Student: A phenylalanine on one of the target's helices lies against several side chains of the starting binder. The target is a cyclic nucleotide-binding domain-containing protein from Gammaproteobacteria, and the binder is a nanobody.

Target sequence: NIIKTKKPIQKVQTLFKAGHELKSLYAILSGTIKSYTITEQGDEQITGFHLAGDLVGFDAIGTGLHPSFAQALETSMVCEIPFETLDDLSGKMPNMRKQ

Starting nanobody: QVQLVESGGGSVQAGGSLRLSCAASGYTGRLLATAWFRQAPGKGDERVAVIEASTGYTNYADSVKGRFTISQDNAKNTVYLQMNSLKPEDTALYYCASLFMLGSGVAELNWGQGTQVTVSS

The predicted pose of the binder on its target:
């Protein structure tokens, strides 16, 4: 089953925000994505840097809500993988044994 | 063409252990994530465990938490499911699904055929 959704992401654009619903995962084709949380004092706490070949957003799969923000540090290209398309990985119906 | 082959299933008595393997071959690109699912007779599929390849992040269904462990061996392109303290309720066809990023910049989701696990009282 092939997923073809390439998206350019501009410097400083966010892919997702902490507390927001998991809608898509993003596989990075080029560029650099920062993931971070914001402390109660309003400071960013970087949790990771993600490069080509990395998947971003997977840590939301257990709760359904992103625990962190993800922001492009430079113009980047990503493959957006809609979570609805990945129902088998989430355990939701329908069962996609073969596509 | 990516192929996933499960192995390690079989029959055990309650309280026993099994280790399942999900071996991937034939892909050109990067493995992003793998999940184990199970299908018991007369029931829908249940996602029992997931692992993200680059970070090692895991998540488990409540029904198996503390008893099953998902792990990976990147050198062998293989993901494992260690199943301990097995119960009759764990009887099911177990299959893996893996998400790949291909060199062309698209993602591909593939499934294996499954391996049967039977747990008797």
């Amino acid at each position: 089953n092939i997923i073809k959704t390439k998206k350019p992401i501009q410097k400083v654009q966010t892919l997702f925000k902490a507390g927001h619903e998991l809608k898509s995962l993003y596989a990075i084709l080029s560029g650099t994505i920062k993931s971070y949380t914001i402390t109660e004092q309003g400071d960013e706490q970087i949790t990771g840097f993600h490069l080509a070949g990395d998947l971003v957003g997977f840590d939301a799969i257990g709760t359904g809500l992103h625990p962190s923000f993800a922001q492009a540090l430079e113009t980047s290209m990503v493959c957006e993988i809609p979570f609805e398309t990945l129902d088998d990985l989430s355990g939701k119906m329908p069962n996609m044994r073969k596509q | 063409q990516v192929q996933l082959v499960e192995s390690g299933g079989g029959s055990v008595q309650a309280g026993g252990s099994l280790r399942l393997s999900c071996a991937a071959s034939g892909y050109t690109g990067r493995l992003l994530a793998t999940a184990w699912f199970r299908q018991a007779p007369g029931k829908g599929d249940e996602r029992v465990a997931v692992i993200e390849a680059s970070t090692g992040y895991t998540n488990y269904a409540d029904s198996v938490k503390g008893r099953f462990t998902i792990s990976q061996d990147n050198a062998k392109n293989t993901v494992y499911l260690q199943m301990n303290s097995l119960k009759p309720e764990d009887t099911a066809l177990y299959y893996c699904a893996s998400l790949f990023m291909l060199g062309s910049g698209v993602a591909e989701l593939n499934w294996g055929q499954g391996t049967q696990v039977t747990v008797s009282s």

Tutor: That is the target's Phe58, numbering each chain sequentially rather than by an antibody scheme. The nanobody's CDR2 covers it, while CDR3 runs along the target's first residues. However plausible they look, all the structures and binding effects here are computed, not measured.

Student: Does S104Y weaken or strengthen binding to the target?

Tutor: Neither; predicted binding is steady. Ser104 in CDR3 makes a backbone hydrogen bond to the target's Lys6, whereas tyrosine only grazes that residue. The ring seems to find nothing to rest against, and the starting design remains the parent sequence.

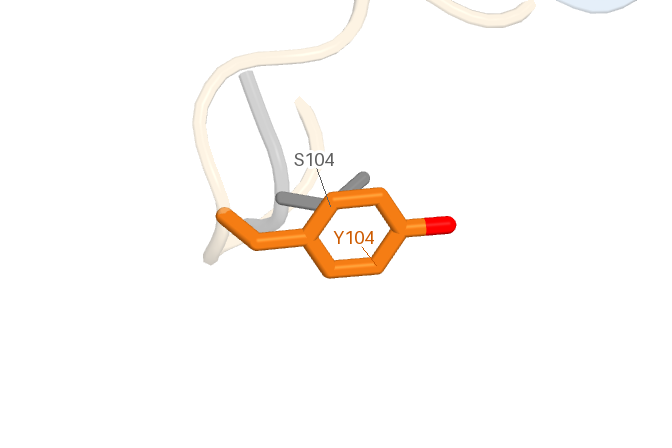
S104Y, with no target residue near enough to draw; close-ups show the old side chain in gray, the new one in orange and target residues in blue. Only one of the repeated predictions is pictured each time, with dashes for its possible hydrogen bonds; the discussion ignores those that don't recur across predictions.

Student: With E52L, does the binder become less sticky toward the target?

Tutor: Yes, it is predicted to be far less sticky. Glu52 in CDR2 lies against the target's Leu55 and Phe58, so leucine looks a natural fit, yet the variant cannot be placed reliably. The contacts do not explain this, and glutamate stays.

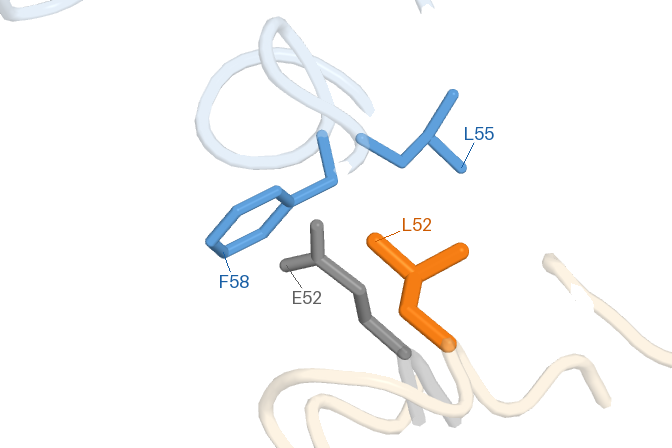
E52L beside the target's Leu55 and Phe58.

Student: How does V106W affect recognition of the target?

Tutor: Predicted recognition is essentially the same. Val106 in CDR3 touches the target's Ile2 and Lys4, and tryptophan also reaches Lys6. Elsewhere, the binder's Arg47 loses the target's Ile61 and its Leu109 loses Leu89, perhaps cancelling the gain. The substitution is not kept.

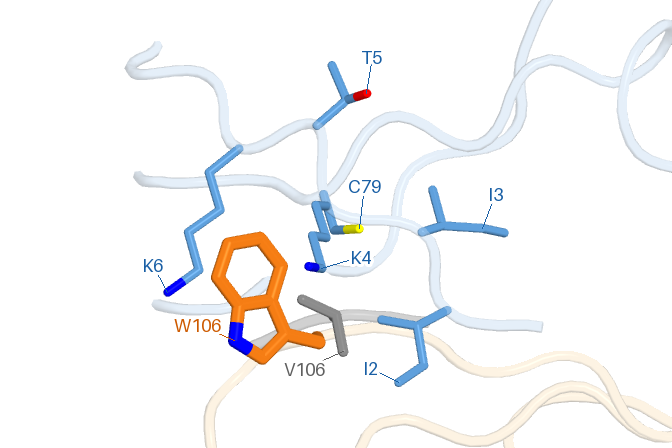
V106W along the target's Ile2 to Lys6, with Cys79.

Student: Say what S54T does to the interaction.

Tutor: Nothing notable; the modelled interaction holds. Ser54 in CDR2 just brushes the target's Asp54, and threonine brushes Gly53 as well. An extra methyl group at the rim probably buries too little to matter, so the parent sequence stands.

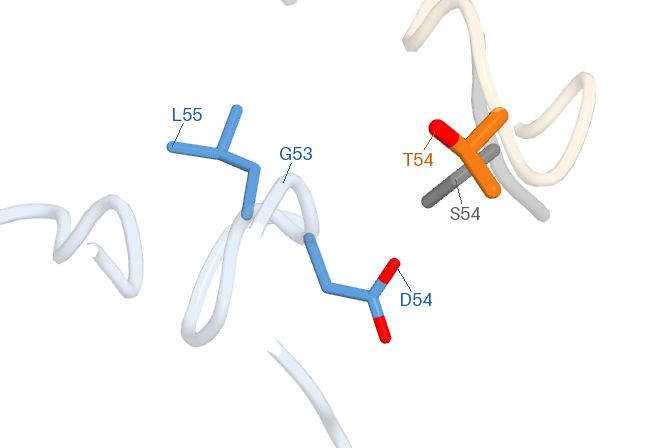
S54T near the target's Gly53, Asp54 and Leu55.

Student: Explain what R30T does to binding.

Tutor: It leaves predicted binding about unchanged. Arg30 in CDR1 rests on the target's Gly53 and hydrogen-bonds to its backbone; threonine keeps only the contact. Meanwhile the binder's Asn59 gains the target's Ile61, and its Met101 gains Ile28. The hydrogen bond looks dispensable here, but with no improvement, arginine stays.

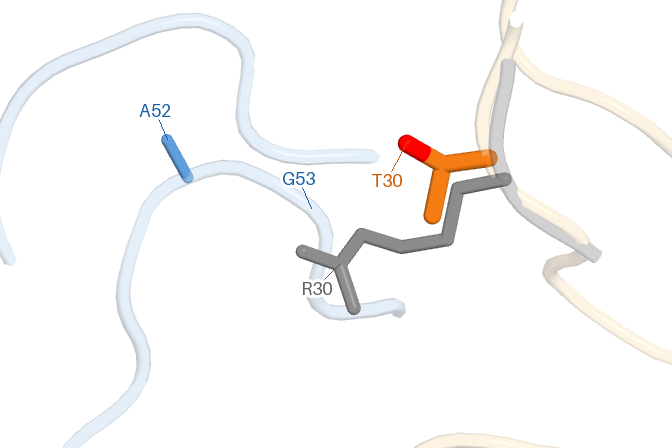
R30T beside the target's Ala52 and Gly53.

Student: Does S54D+Y57F weaken or strengthen binding?

Tutor: It weakens predicted binding, and no dependable complex emerges. In CDR2, Tyr57 lies against the target's Phe58 and Asp59, and phenylalanine removes its hydroxyl. The new aspartate would bring a negative charge near the target's own Asp54. Repulsion is plausible, but neither substitution can be singled out, and both are dropped.

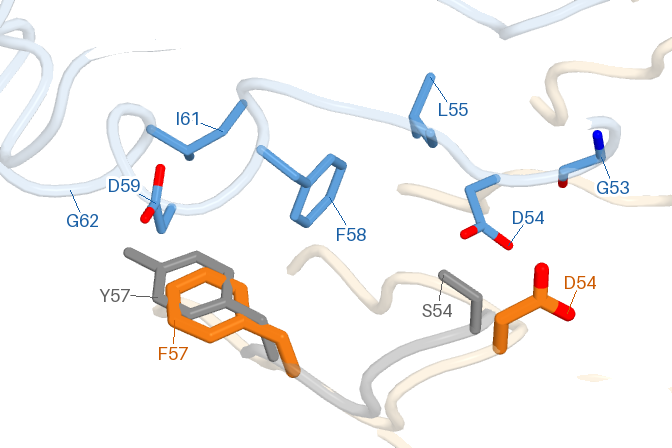
S54D+Y57F with target residues including Asp54, Phe58 and Asp59.

Student: Is the binder less sticky with Y57E+E108R?

Tutor: No, it is expected to be about equally sticky. Glutamate at 57 keeps the target's Phe58 but loses Asp59. In CDR3, arginine at 108 skims the target's Asn1 and Ile2 just as glutamate does. Neither the ring nor that negative charge seems essential, though the effects could offset each other. The parent sequence is unchanged.

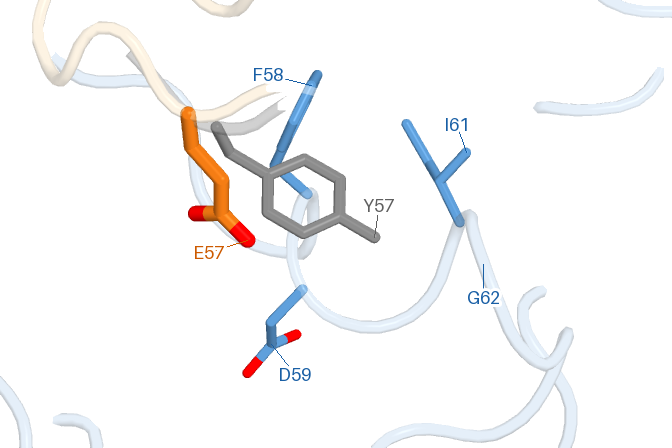
Y57E near the target's Phe58, Asp59, Ile61 and Gly62.

Student: Help me understand the effect of L32H on recognition.

Tutor: Recognition is predicted to suffer. Leu32 in CDR1 makes a hydrophobic contact with Leu55, on a target strand, and with histidine the binder's position becomes uncertain. A flat, polar ring may be a poor partner for that aliphatic surface, so it is not adopted.

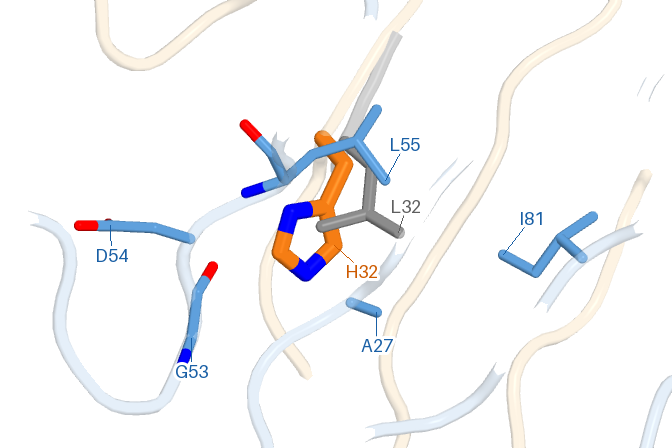
L32H among the target's Ala27, Gly53, Asp54, Leu55 and Ile81.

Student: What does L32P do to the interaction?

Tutor: It loosens the modelled interaction, again leaving no trustworthy arrangement. Proline is largely nonpolar, but it is shorter than leucine and constrains the backbone. It may fall short of the target's Leu55 or distort CDR1. Leucine stays.

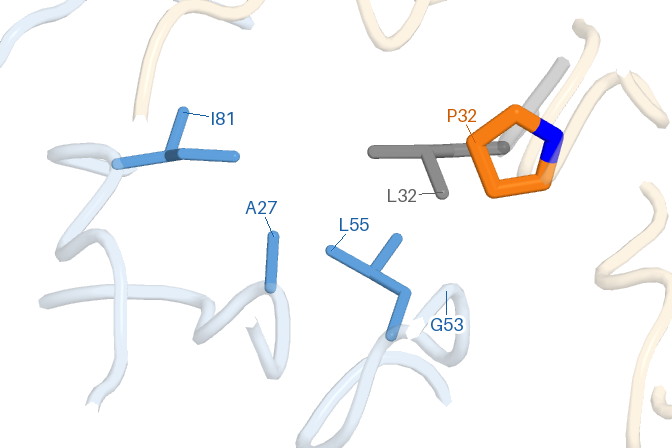
L32P near the target's Ala27, Gly53, Leu55 and Ile81.

Student: Explain what V50I does to binding.

Tutor: It enhances predicted binding. Val50 in CDR2 sits against the target's Phe58 and Ile61; isoleucine keeps both and reaches Leu86, suggesting that one more carbon fills spare hydrophobic space. The binder's Arg47 also trades its Ile61 contact for a hydrogen bond to the backbone of Leu86, while its Ser104 loses the bond to Lys6. This design becomes the parent sequence.

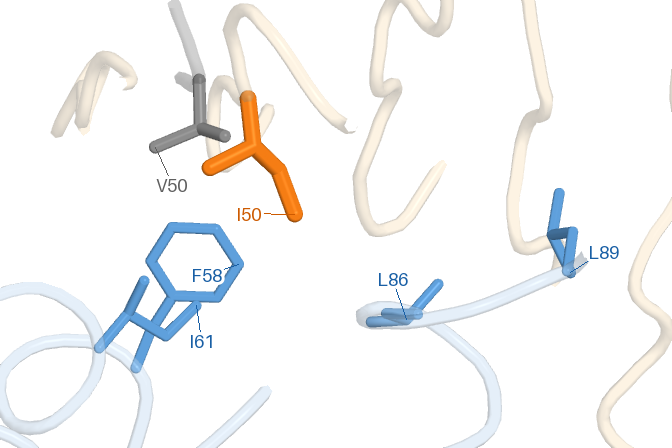
V50I among the target's Phe58, Ile61, Leu86 and Leu89.

Student: Does L32Q weaken or strengthen binding in this new parent sequence?

Tutor: It greatly weakens predicted binding, with no convincing fit to the target. Glutamine is near leucine in size but would present a polar amide to the target's Leu55. Together with histidine and proline, it suggests that both leucine's shape and its greasiness matter. It is discarded.

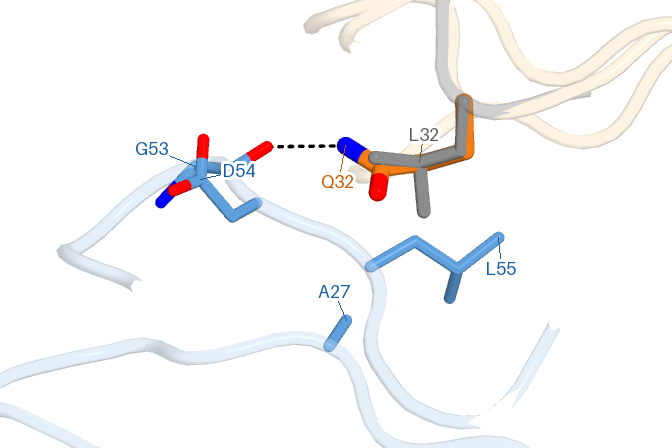
L32Q beside the target's Ala27, Gly53, Asp54 and Leu55.

Student: With L32D+G105E, does the binder become less sticky?

Tutor: Yes, far less in the prediction, and the complex is too uncertain to read. Aspartate puts a charge where leucine meets the target's Leu55. Glutamate adds a side chain in CDR3 where Gly105 lightly touches the target's Lys6 and Leu29. The other results at 32 make aspartate a suspect, but glutamate's share is unknown. Neither is kept.

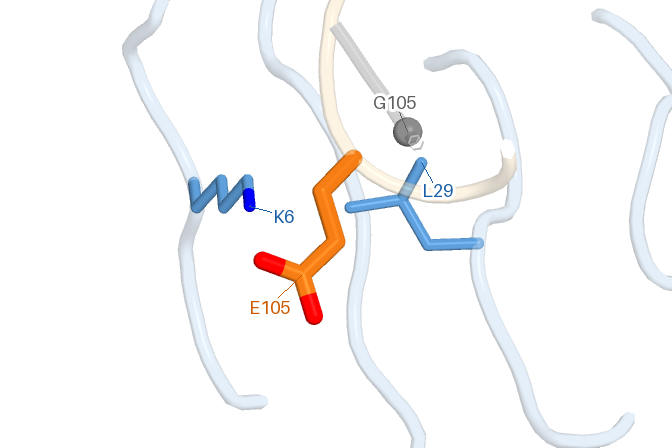
G105E laid onto the earlier design's pose, near the target's Lys6 and Leu29.

Student: How does R30N+N59Q affect recognition?

Tutor: Modelled recognition suffers. In this parent sequence, Arg30 forms a salt bridge with the target's Asp54 besides bonding to Gly53; asparagine only grazes Gly53. Glutamine at 59 in CDR2 keeps the target's Ile61 and adds Gly62, but the binder's Arg47, Ile50 and Leu99 all lose the target's Leu86. Those losses may explain the decline, although the earlier tolerance of R30T cautions against blaming position 30 alone. The pair is dropped.

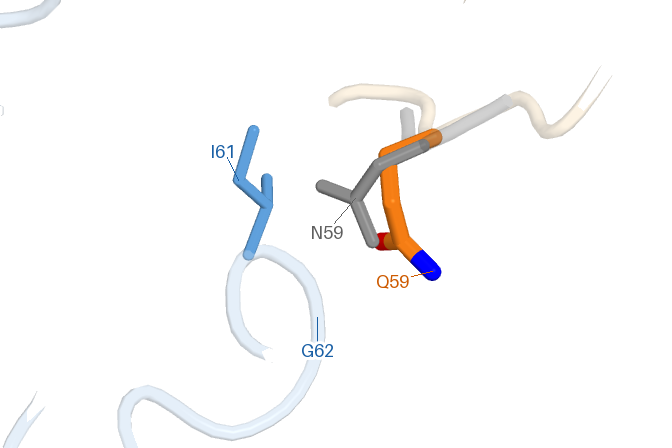
N59Q beside the target's Ile61 and Gly62.

Student: Say what A107R does to the interaction.

Tutor: It is predicted to loosen it severely. Ala107 in CDR3 shares a backbone-to-backbone hydrogen bond with the target's Ile3 and touches Ile81. Arginine yields no credible complex, probably because a long, charged side chain cannot fit this nonpolar spot without disturbing the backbone pairing. The parent sequence stands.

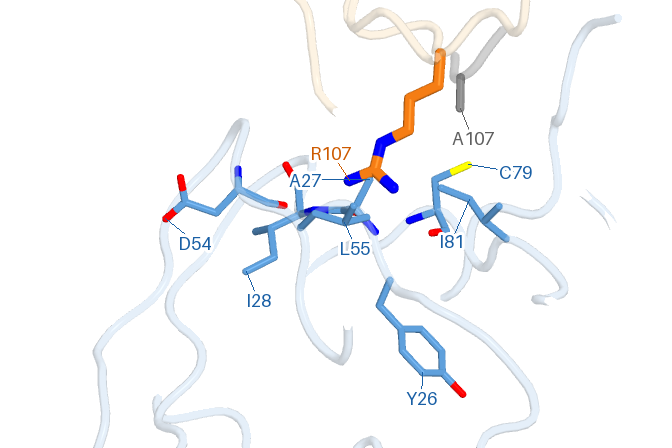
A107R laid onto the earlier design's pose, with target residues including Ala27, Cys79 and Ile81.

Student: Explain what Y57W does to binding.

Tutor: It impairs predicted binding. Tryptophan touches the target's Phe58 and Asp59 just as tyrosine does, but the binder's Arg47 and Ile50 lose Leu86, and its framework Phe37 moves from the target's Leu89 to Ser90. The bigger ring may nudge the nanobody into a poorer seating, so it is not kept.

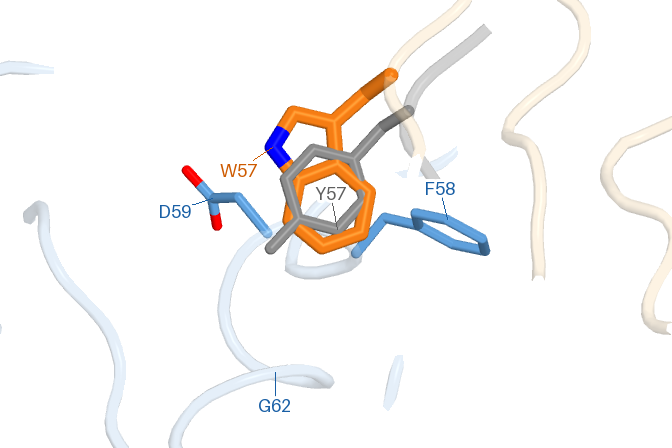
Y57W near the target's Phe58, Asp59 and Gly62.

Student: Does I50W+N59T weaken or strengthen binding?

Tutor: It weakens computed binding. Tryptophan at 50 retains the target's Phe58 and Ile61 but loses Leu86, and threonine at 59 meets Gly62 instead of Ile61. The binder's Arg47 also loses its bond to Leu86. The space that suits isoleucine may be too tight for tryptophan, though the substitutions cannot be judged separately. Both are dropped.

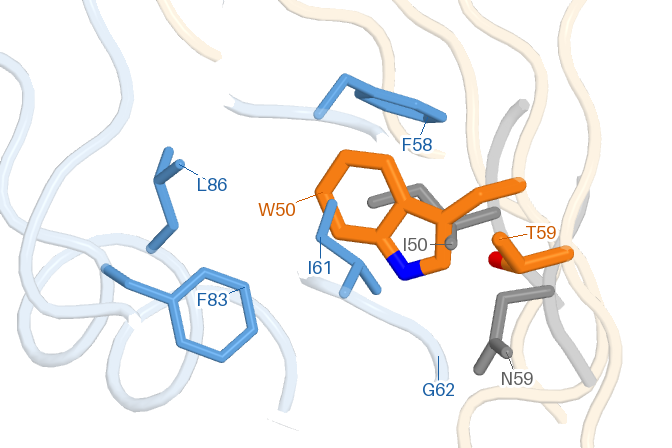
I50W+N59T among the target's Phe58, Ile61, Gly62, Phe83 and Leu86.

Student: Is the binder less sticky with Y57S+E108M?

Tutor: No, it is predicted to become stickier. Serine at 57 keeps the target's Phe58 and gives up Asp59, while methionine at 108 only skims Asn1 and Ile2, where glutamate now rests against Ile2. The binder's Trp111 gains the target's Lys92, and its Ile50 loses Leu86. These contacts do not readily explain the improvement, and neither substitution can take the credit alone. Both enter the parent sequence.

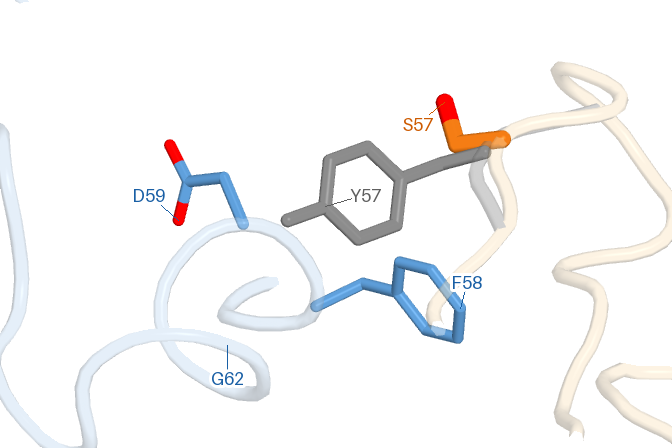
Y57S near the target's Phe58, Asp59 and Gly62.

Student: What is the effect of A107V on recognition?

Tutor: Predicted recognition improves. Valine preserves the backbone hydrogen bond and contact with the target's Ile3, and touches Cys79 in place of Ile81, although the binder's Leu109 loses the target's Thr85. Given the arginine result, this spot seems to welcome a little extra bulk if it is compact and nonpolar. Valine's liking for extended backbones may help too. It is carried forward.

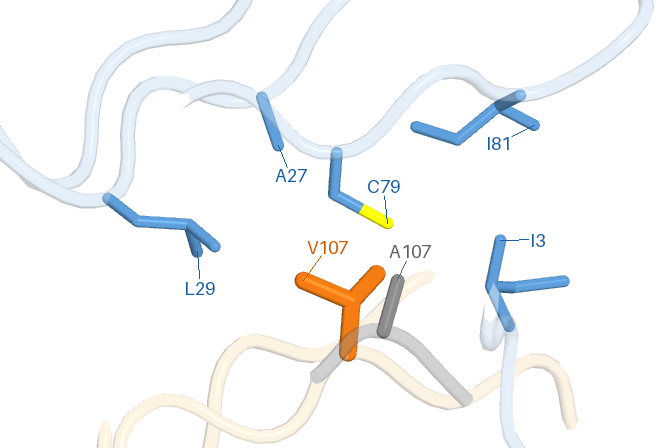
A107V among the target's Ile3, Ala27, Leu29, Cys79 and Ile81.

Student: Which design comes out best overall?

Tutor: That one, carrying V50I+Y57S+A107V+E108M. It is predicted to bind far better than the starting nanobody, and its interface is modelled with confidence.

Final sequence: QVQLVESGGGSVQAGGSLRLSCAASGYTGRLLATAWFRQAPGKGDERVAIIEASTGSTNYADSVKGRFTISQDNAKNTVYLQMNSLKPEDTALYYCASLFMLGSGVVMLNWGQGTQVTVSS

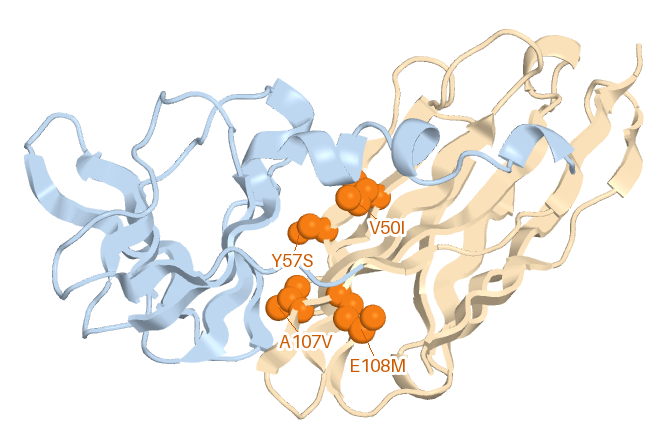
The whole final complex, with the target in pale blue, the binder in pale orange and the side chains that differ from the start as orange spheres.

Student: So what does this target want from a binder?

Tutor: The predictions favor hydrophobic cover with carefully sized side chains. The binder's Ile50, supported by Glu52, Ser57 and Asn59, covers the target's Leu55, Phe58 and Ile61. In CDR3, Val107 and Leu109 pair through their backbones with the target's Ile3 and Asn1, while Leu99 and Met101 meet nonpolar residues such as Ile81 and Leu29. The framework contributes as well: Phe37, Tyr95 and Trp111 lie along the target from Leu86 to Met96, and Arg47 forms a salt bridge with its Asp87.

They favor branched aliphatic side chains at binder positions 50 and 107, and keeping Glu52 and Leu32, even though Leu32 is not among the final design's main contacts. Position 57 needs no ring, at least when 108 changes with it, and 104 and 106 tolerate large aromatics without benefit. The things to avoid are polar residues or proline at 32, leucine at 52, a long charged side chain at 107, and tryptophan at 57 and possibly at 50.